Designing a minibinder against an LptA/OstA family protein

The target was an LptA/OstA family protein from Gammaproteobacteria, possibly a single domain of it. The binder was a 63-residue minibinder. Every complex described here was modeled, and every binding outcome is a prediction, not a measurement.

Target sequence: VVLRQGSMQVESDEASLYQAESRAELNGDVRIRDNGALIVGDHADVQLDTGEAKVDNAEYVMHKSRIRGNALYAKRAENAIIRLKDGTYTTCEPNSNAWQLKGSNITLNPATGFGTATNV

Starting binder: PPPLVPPTVGGTVEFRRVEDDGVEYLELRYLAPDPDDPSRLRYVTQRVRLDDGSPEIVESVPA

Computed backbone of the complex, before any changes:
């Protein structure tokens, strides 16, 4: 199943649309692509009115920034801010001596490159 | 990969990507105990070079 909203493309094995709530639930090999970012997980919940999304057991890659990581879940806000629960943040080159930033809550602003991490 | 983060007070690190002379870094800012006086705190600015992970302290000031 493929869904598009603006610049965002969402793929999954299964999708359920809840029109009264303006919400979509995605299950199985969920892939969200937007402006050079890819988030992969096994389940997602998308609010269609705001564009807010939550992806469970997430792995992410930001191709322009060469940043990658994972999280228990990742939330994308209406303003494109990404929030990670129990997440990691590192470089995209897995064969290098990469460093890792790990925190219980990580916030990323893809437009500015600014972020914060807690319980580091 | 090795953990980047030293022990911080409050557990919060701010970070951003910066570029200097064509080289990209992750710049981190955090609050840490003063190594010379553990009862006092310092704001630390650290950079990590993205291509090889090389760290350096670029600023450390009293809190």
């Amino acid at each position: 199943v493929v869904l598009r909203q603006g610049s965002m493309q969402v793929e999954s094995d299964e999708a359920s649309l809840y029109q009264a709530e303006s919400r979509a639930e995605l299950n199985g090999d969920v892939r969200i692509r937007d402006n050079g970012a890819l988030i992969v997980g096994d389940h997602a919940d998308v609010q269609l009115d705001t564009g807010e999304a939550k992806v469970d057991n997430a792995e992410y890659v930001m191709h322009k920034s060469r940043i990658r990581g994972n999280a228990l879940y990742a939330k994308r806000a209406e303003n494109a801010i990404i929030r990670l629960k129990d997440g990691t943040y590192t470089t995209c080159e897995p064969n290098s001596n990469a460093w890792q930033l790990k925190g219980s809550n990580i916030t990323l602003n893809p437009a500015t490159g600014f972020g914060t991490a807690t319980n580091v | 990969p090795p953990p980047l983060v030293p022990p911080t007070v409050g557990g919060t690190v701010e970070f951003r990507r910066v570029e200097d002379d064509g080289v990209e870094y992750l710049e981190l800012r955090y609050l840490a105990p003063d190594p010379d006086d553990p009862s006092r705190l310092r704001y630390v600015t650290q950079r990590v070079r993205l291509d090889d992970g090389s760290p350096e302290i670029v600023e450390s000031v009293p809190a």

The site comprised target strands bearing Y89, L101 and G113 to T118, with neighboring loops that included W99, Q100, N119 and V120. The binder's first strand paired with the target backbone at G115 and A117, and its N-terminal loop lay against W99 and Q100. Each step changed one binder residue in the reference, meaning the best design up to that point.

1. Y to W at position 43. Y43, on the binder's third strand, had no lasting contact with the target. The swap was predicted to improve affinity and became the reference. W43 did not engage the target either, so the contacts left the gain unexplained.

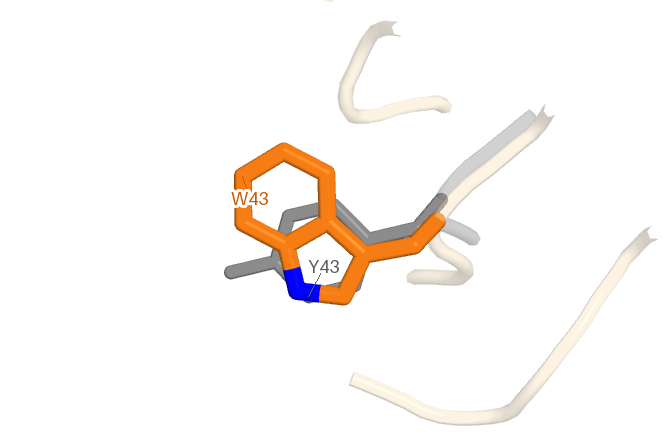
Y to W at position 43, with no target residue near enough to draw; close-ups show the old side chain in gray, the new in orange and target residues in blue. Each close-up shows one of several predicted models, with close polar atoms joined by dashes; the discussion ignores those that don't recur across predictions.

2. P to S at position 1. P1 rested against target N97, W99 and Q100, with a backbone hydrogen bond to Q100. Modeled binding moved downward, and the reference stood. S1 kept none of these contacts, suggesting that proline's rigid, nonpolar ring helped settle the chain end on this loop.

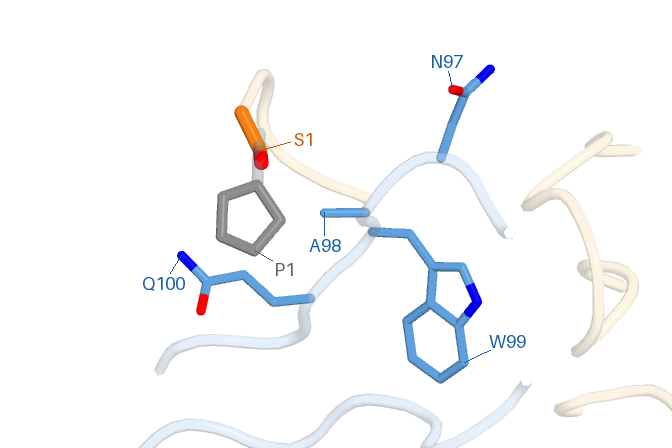
P to S at position 1, with target N97, A98, W99 and Q100.

3. L to F at position 4. L4, in the N-terminal loop, leaned on target W99 and shared a backbone hydrogen bond with Q100. Predicted affinity decreased sharply, and the swap was dropped. F4 kept the bond but lost W99, although binder L50 gained target T91. A broad, flat ring probably fitted here less well than leucine.

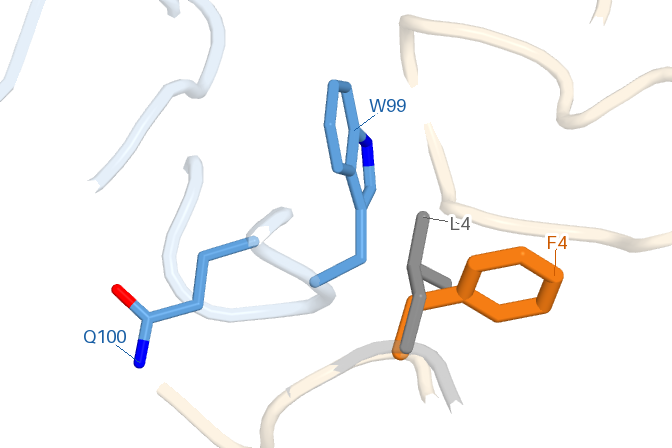
L to F at position 4, with target W99 and Q100.

4. D to N at position 51. Binder loop residue D51 only grazed target A98. The variant was expected to be much less able to bind and was set aside. No reliable bound arrangement emerged. The charge may have mattered, but so faint a contact did not explain the loss.

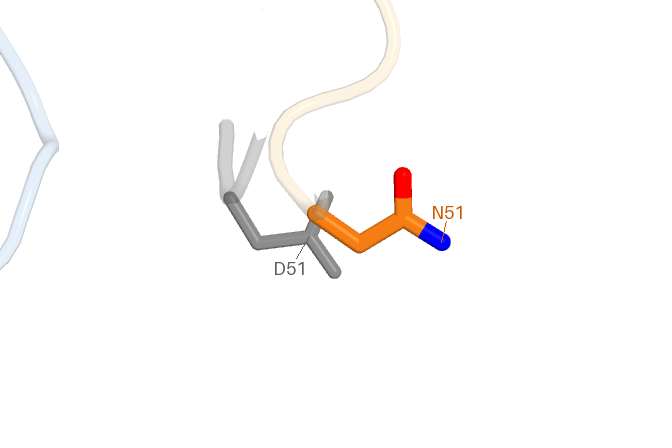
D to N at position 51, with no target residue near enough to draw.

5. D to M at position 51. This swap replaced the same aspartate, at the fringe of target A98, with a nonpolar side chain. Predicted affinity declined steeply, leaving the reference in place. M51 found no regular partner, though binder T12 gained target T118. Both replacements removed the carboxylate, which might have supported the binder's loop shape.

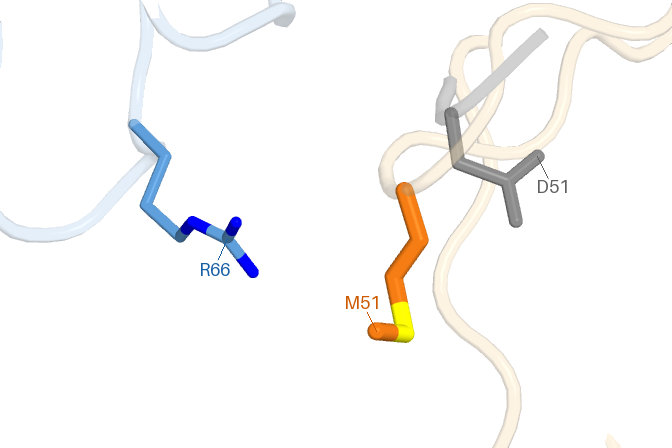
D to M at position 51, with target R66.

6. V to L at position 48. V48, on the binder's third strand, brushed target W99. The swap weakened computed affinity and was not kept. L48 lost that light touch, while binder L50 gained target T91. Valine's branching near the backbone favors strands and may have suited this position better.

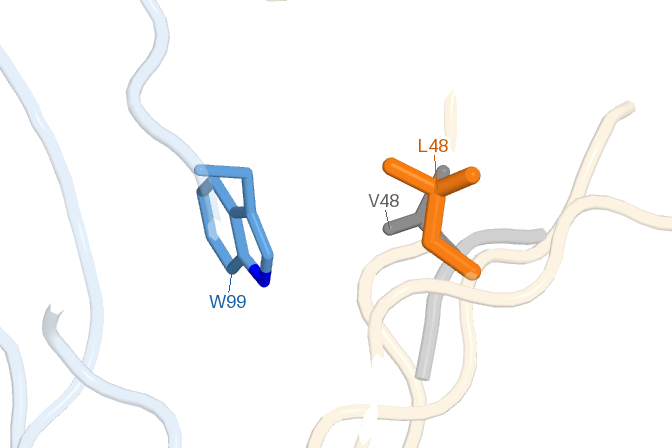
V to L at position 48, with target W99.

7. R to L at position 17. R17, on the binder's first strand, touched target S65 and I67, hydrogen-bonded to the S65 backbone, and sat near the positive R66. Modeled binding moved upward, giving a new reference. L17 lay against I67 and formed a backbone hydrogen bond with target G113. Target Q100 gained contact with binder L4 and lost it with P1. Relieving charge repulsion with a modestly sized hydrophobic residue probably outweighed losing the S65 bond.

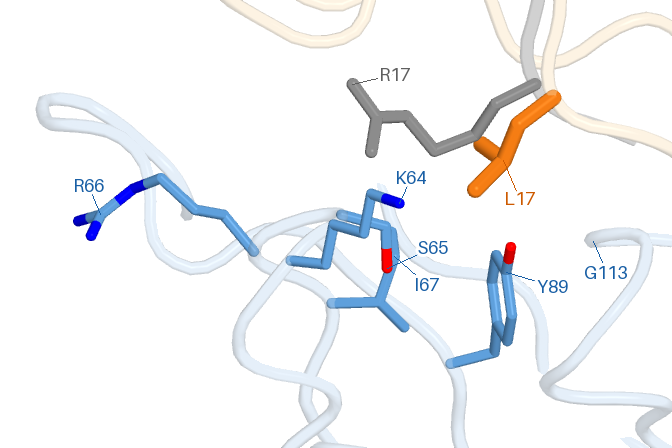
R to L at position 17, with target residues including S65, R66, I67 and G113.

8. L to F at position 26. L26, on the binder's second strand, nestled against target Y89 and W99. Predicted affinity fell far below the reference, which was retained. F26 kept both partners and reached target L101, but binder P1 lost W99 and L4 lost Q100 and L101. The larger ring seemed to crowd out the N-terminal loop.

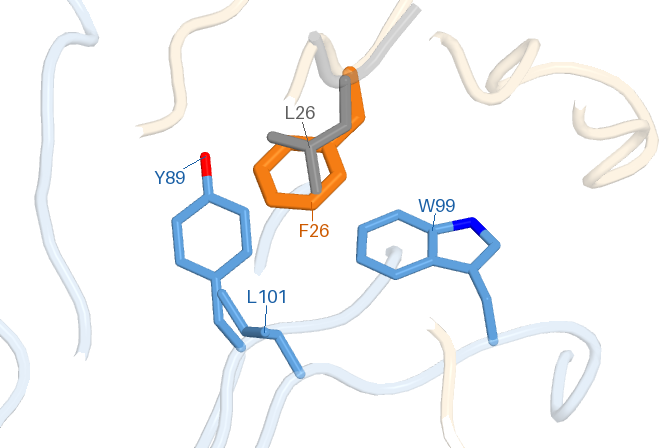
L to F at position 26, with target Y89, W99 and L101.

9. L to D at position 26. Here the leucine beside target Y89 and W99 gave way to a short, charged residue. The variant was modeled as much less able to bind and was discarded. D26 hydrogen-bonded to target Y89 and T91 and still touched W99, while the N-terminal contacts rearranged, with binder P1 again losing W99. The new bonds probably could not repay the cost of removing water from a charge among aromatic rings.

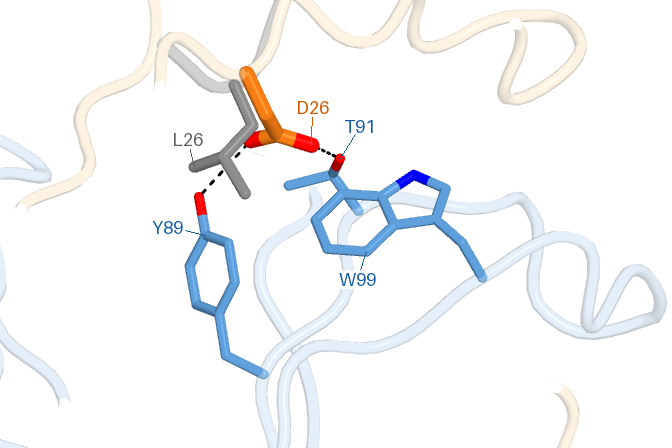
L to D at position 26, with target Y89, T91 and W99.

10. L to F at position 17. L17 touched target I67 and was backbone-bonded to G113. Computed affinity declined greatly, so leucine stayed. F17 preserved both interactions, and the local contacts offered no explanation. Elsewhere, binder L4 lost packing against target Q100 and L101 as other contacts formed, hinting that the extra bulk shifted the binder.

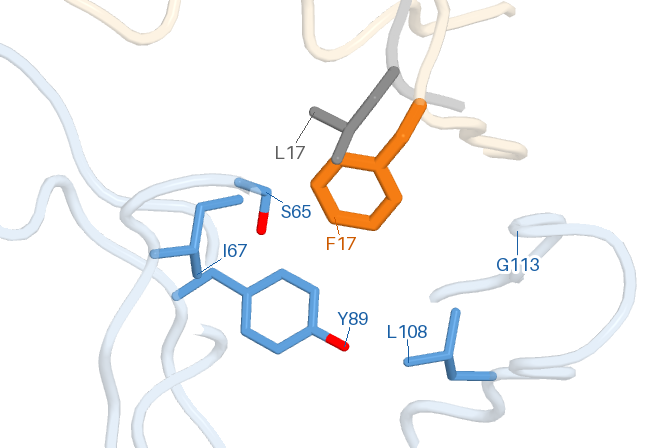
L to F at position 17, with target residues including I67, Y89 and G113.

11. G to Q at position 11. G11, in the loop before the binder's first strand, made backbone hydrogen bonds with target N119 and V120. The swap was predicted to weaken affinity severely and was dropped. The binder could no longer be placed with confidence. This close approach may have required glycine's small size or backbone freedom.

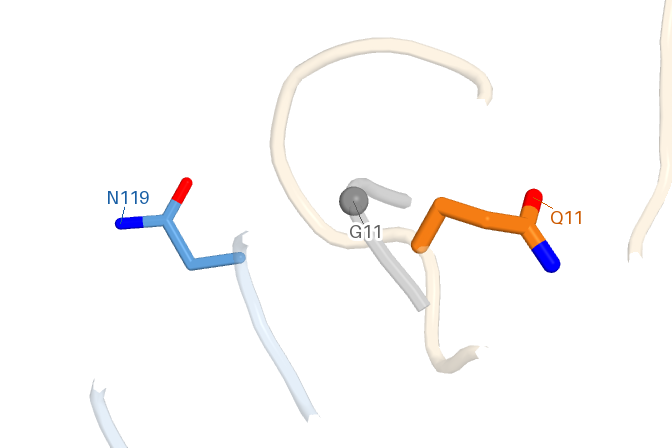
G to Q at position 11, with target N119.

12. F to H at position 15. F15, on the binder's first strand, sat among target Y89, L101, I106, L108, G115 and T116, backbone-bonded to G115. Modeled binding moved far downward, and the reference stood. The complex had no dependable geometry. A smaller, more polar ring was probably a poor match for this largely hydrophobic patch.

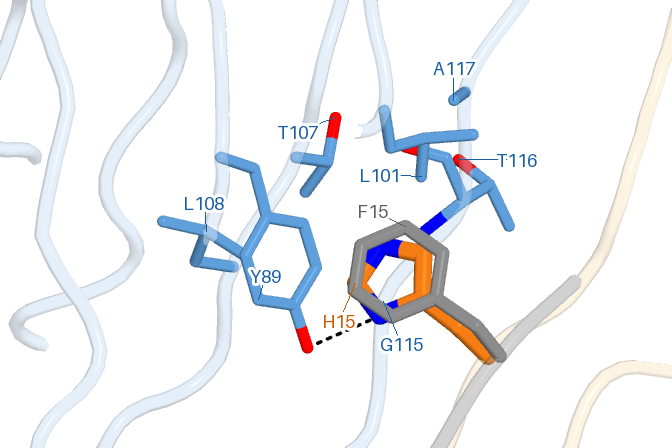
F to H at position 15, with target residues including Y89, L101, L108 and G115.

13. F to A at position 15. This swap cut the ring beside target Y89, L101 and L108 back to a methyl group. Predicted affinity decreased drastically, and F15 was retained. Again the binder's placement was uncertain. Nonpolar character apparently was not enough without the volume to cover the patch.

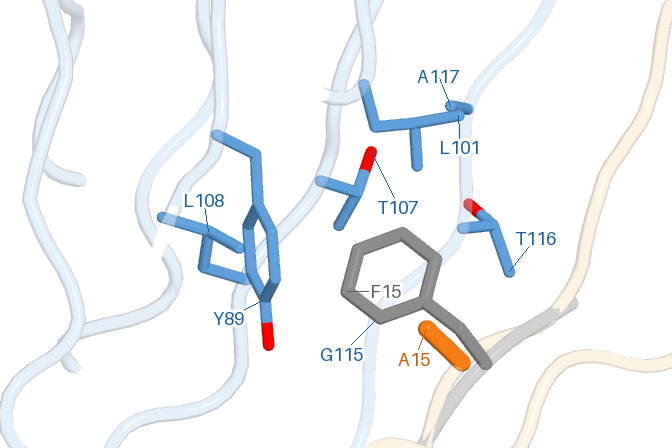
F to A at position 15, with target residues including Y89, L101, L108 and G115.

14. D to A at position 36. D36, in a binder loop, had no persistent target partner. The variant was expected to be about as able to bind as the reference, which stayed unchanged. A36 also remained clear of the target, consistent with a position that contributed little.

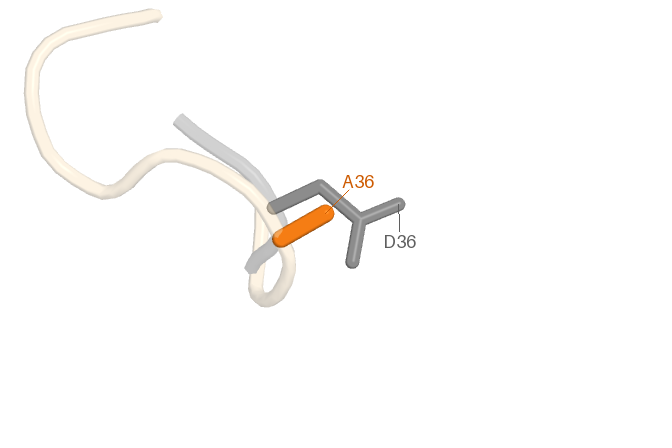
D to A at position 36, with no target residue near enough to draw.

15. P to R at position 3. P3, in the N-terminal loop, did not consistently touch the target. Predicted affinity improved, and the variant became the reference. R3 lay along target K102 and hydrogen-bonded to the backbones of K102 and N119. Binder P1 regained N97 and Q100, while L4 lost L101. Arginine's reach and hydrogen-bond donors probably fastened the loop, despite the nearby lysine's charge.

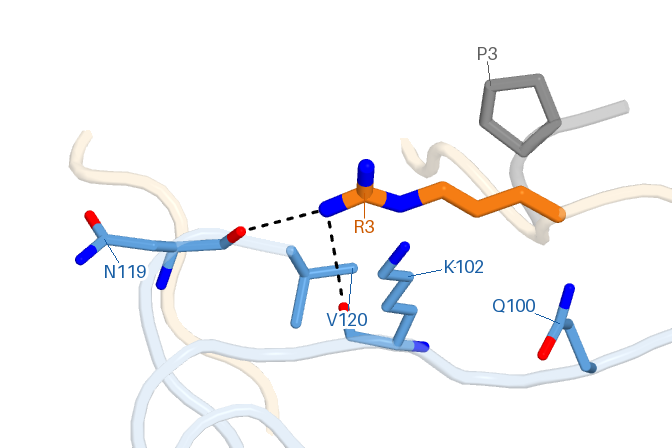
P to R at position 3, with target Q100, K102, N119 and V120.

16. L to Q at position 4. L4 touched target W99 and Q100 and was backbone-bonded to Q100. The swap greatly weakened computed affinity and was not kept. Q4 touched target K102 instead, and binder P1 lost N97 and Q100, although V5 and T12 gained contacts. As in step 3, losing leucine's fit against W99 seemed costly.

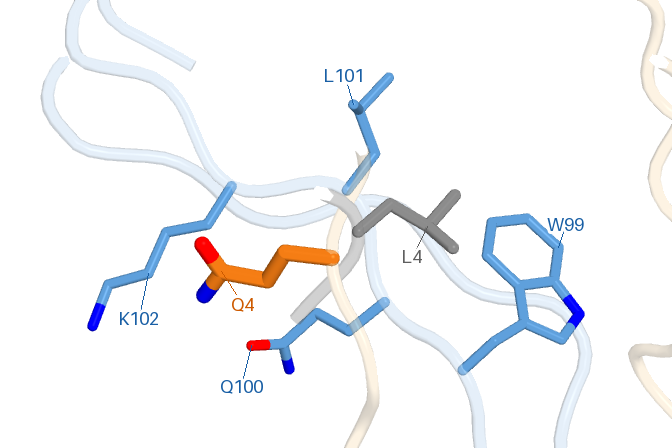
L to Q at position 4, with target W99, Q100, L101 and K102.

17. F to T at position 15. A small, strand-favoring residue replaced the ring that spanned target Y89, L101, I106 and L108. Modeled binding moved sharply downward, and the reference held. T15 kept Y89 and the backbone bond to G115, and added another bond to that backbone, but lost the aliphatic partners. Binder R3 also lost its bonds to K102 and N119. As with histidine and alanine, inadequate hydrophobic coverage was the likely cause.

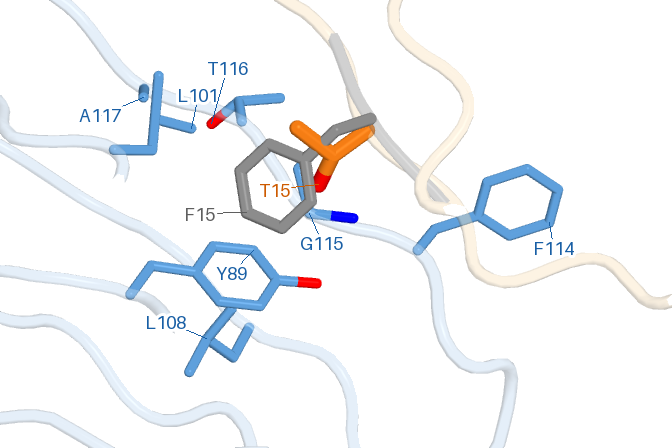
F to T at position 15, with target residues including Y89, L101, L108 and G115.

The best design came from step 15 and carried Y to W at position 43, R to L at position 17 and P to R at position 3. It was predicted to bind far better than the start, with a confidently modeled interface.

Final binder: PPRLVPPTVGGTVEFRLVEDDGVEYLELRYLAPDPDDPSRLRWVTQRVRLDDGSPEIVESVPA

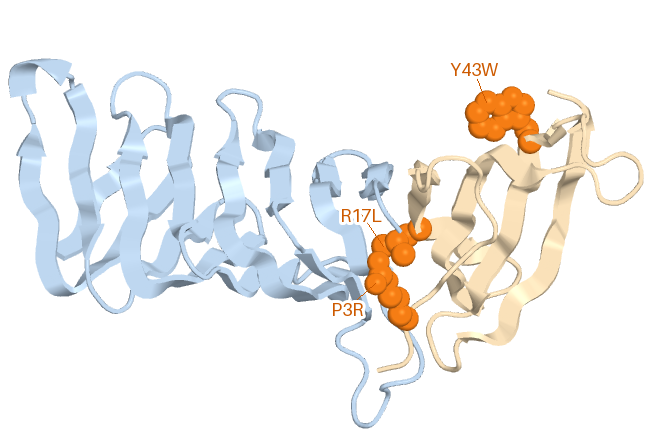
The final complex, with the target in pale blue, the binder in pale orange and the side chains changed from the start as orange spheres.

Overall, the predictions favored backbone pairing supported by well-fitted hydrophobic side chains. Binder G11, V13 and F15 bonded to the target backbone at N119 and V120, A117, and G115, respectively. Position 11 favored glycine, and position 15 a large nonpolar ring over target Y89, L101, I106 and L108. Leucine was preferred at position 17 beside target I67, and at positions 4 and 26 against W99. Proline at position 1 and arginine at position 3 appeared to secure the N-terminal loop along target N97 to K102. V48, D51 and W43 were also favored, for less evident reasons.

The predictions argued against phenylalanine in place of those leucines, polar residues at positions 4, 15 and 26, a small side chain at position 15, and a positive charge at position 17 near target R66.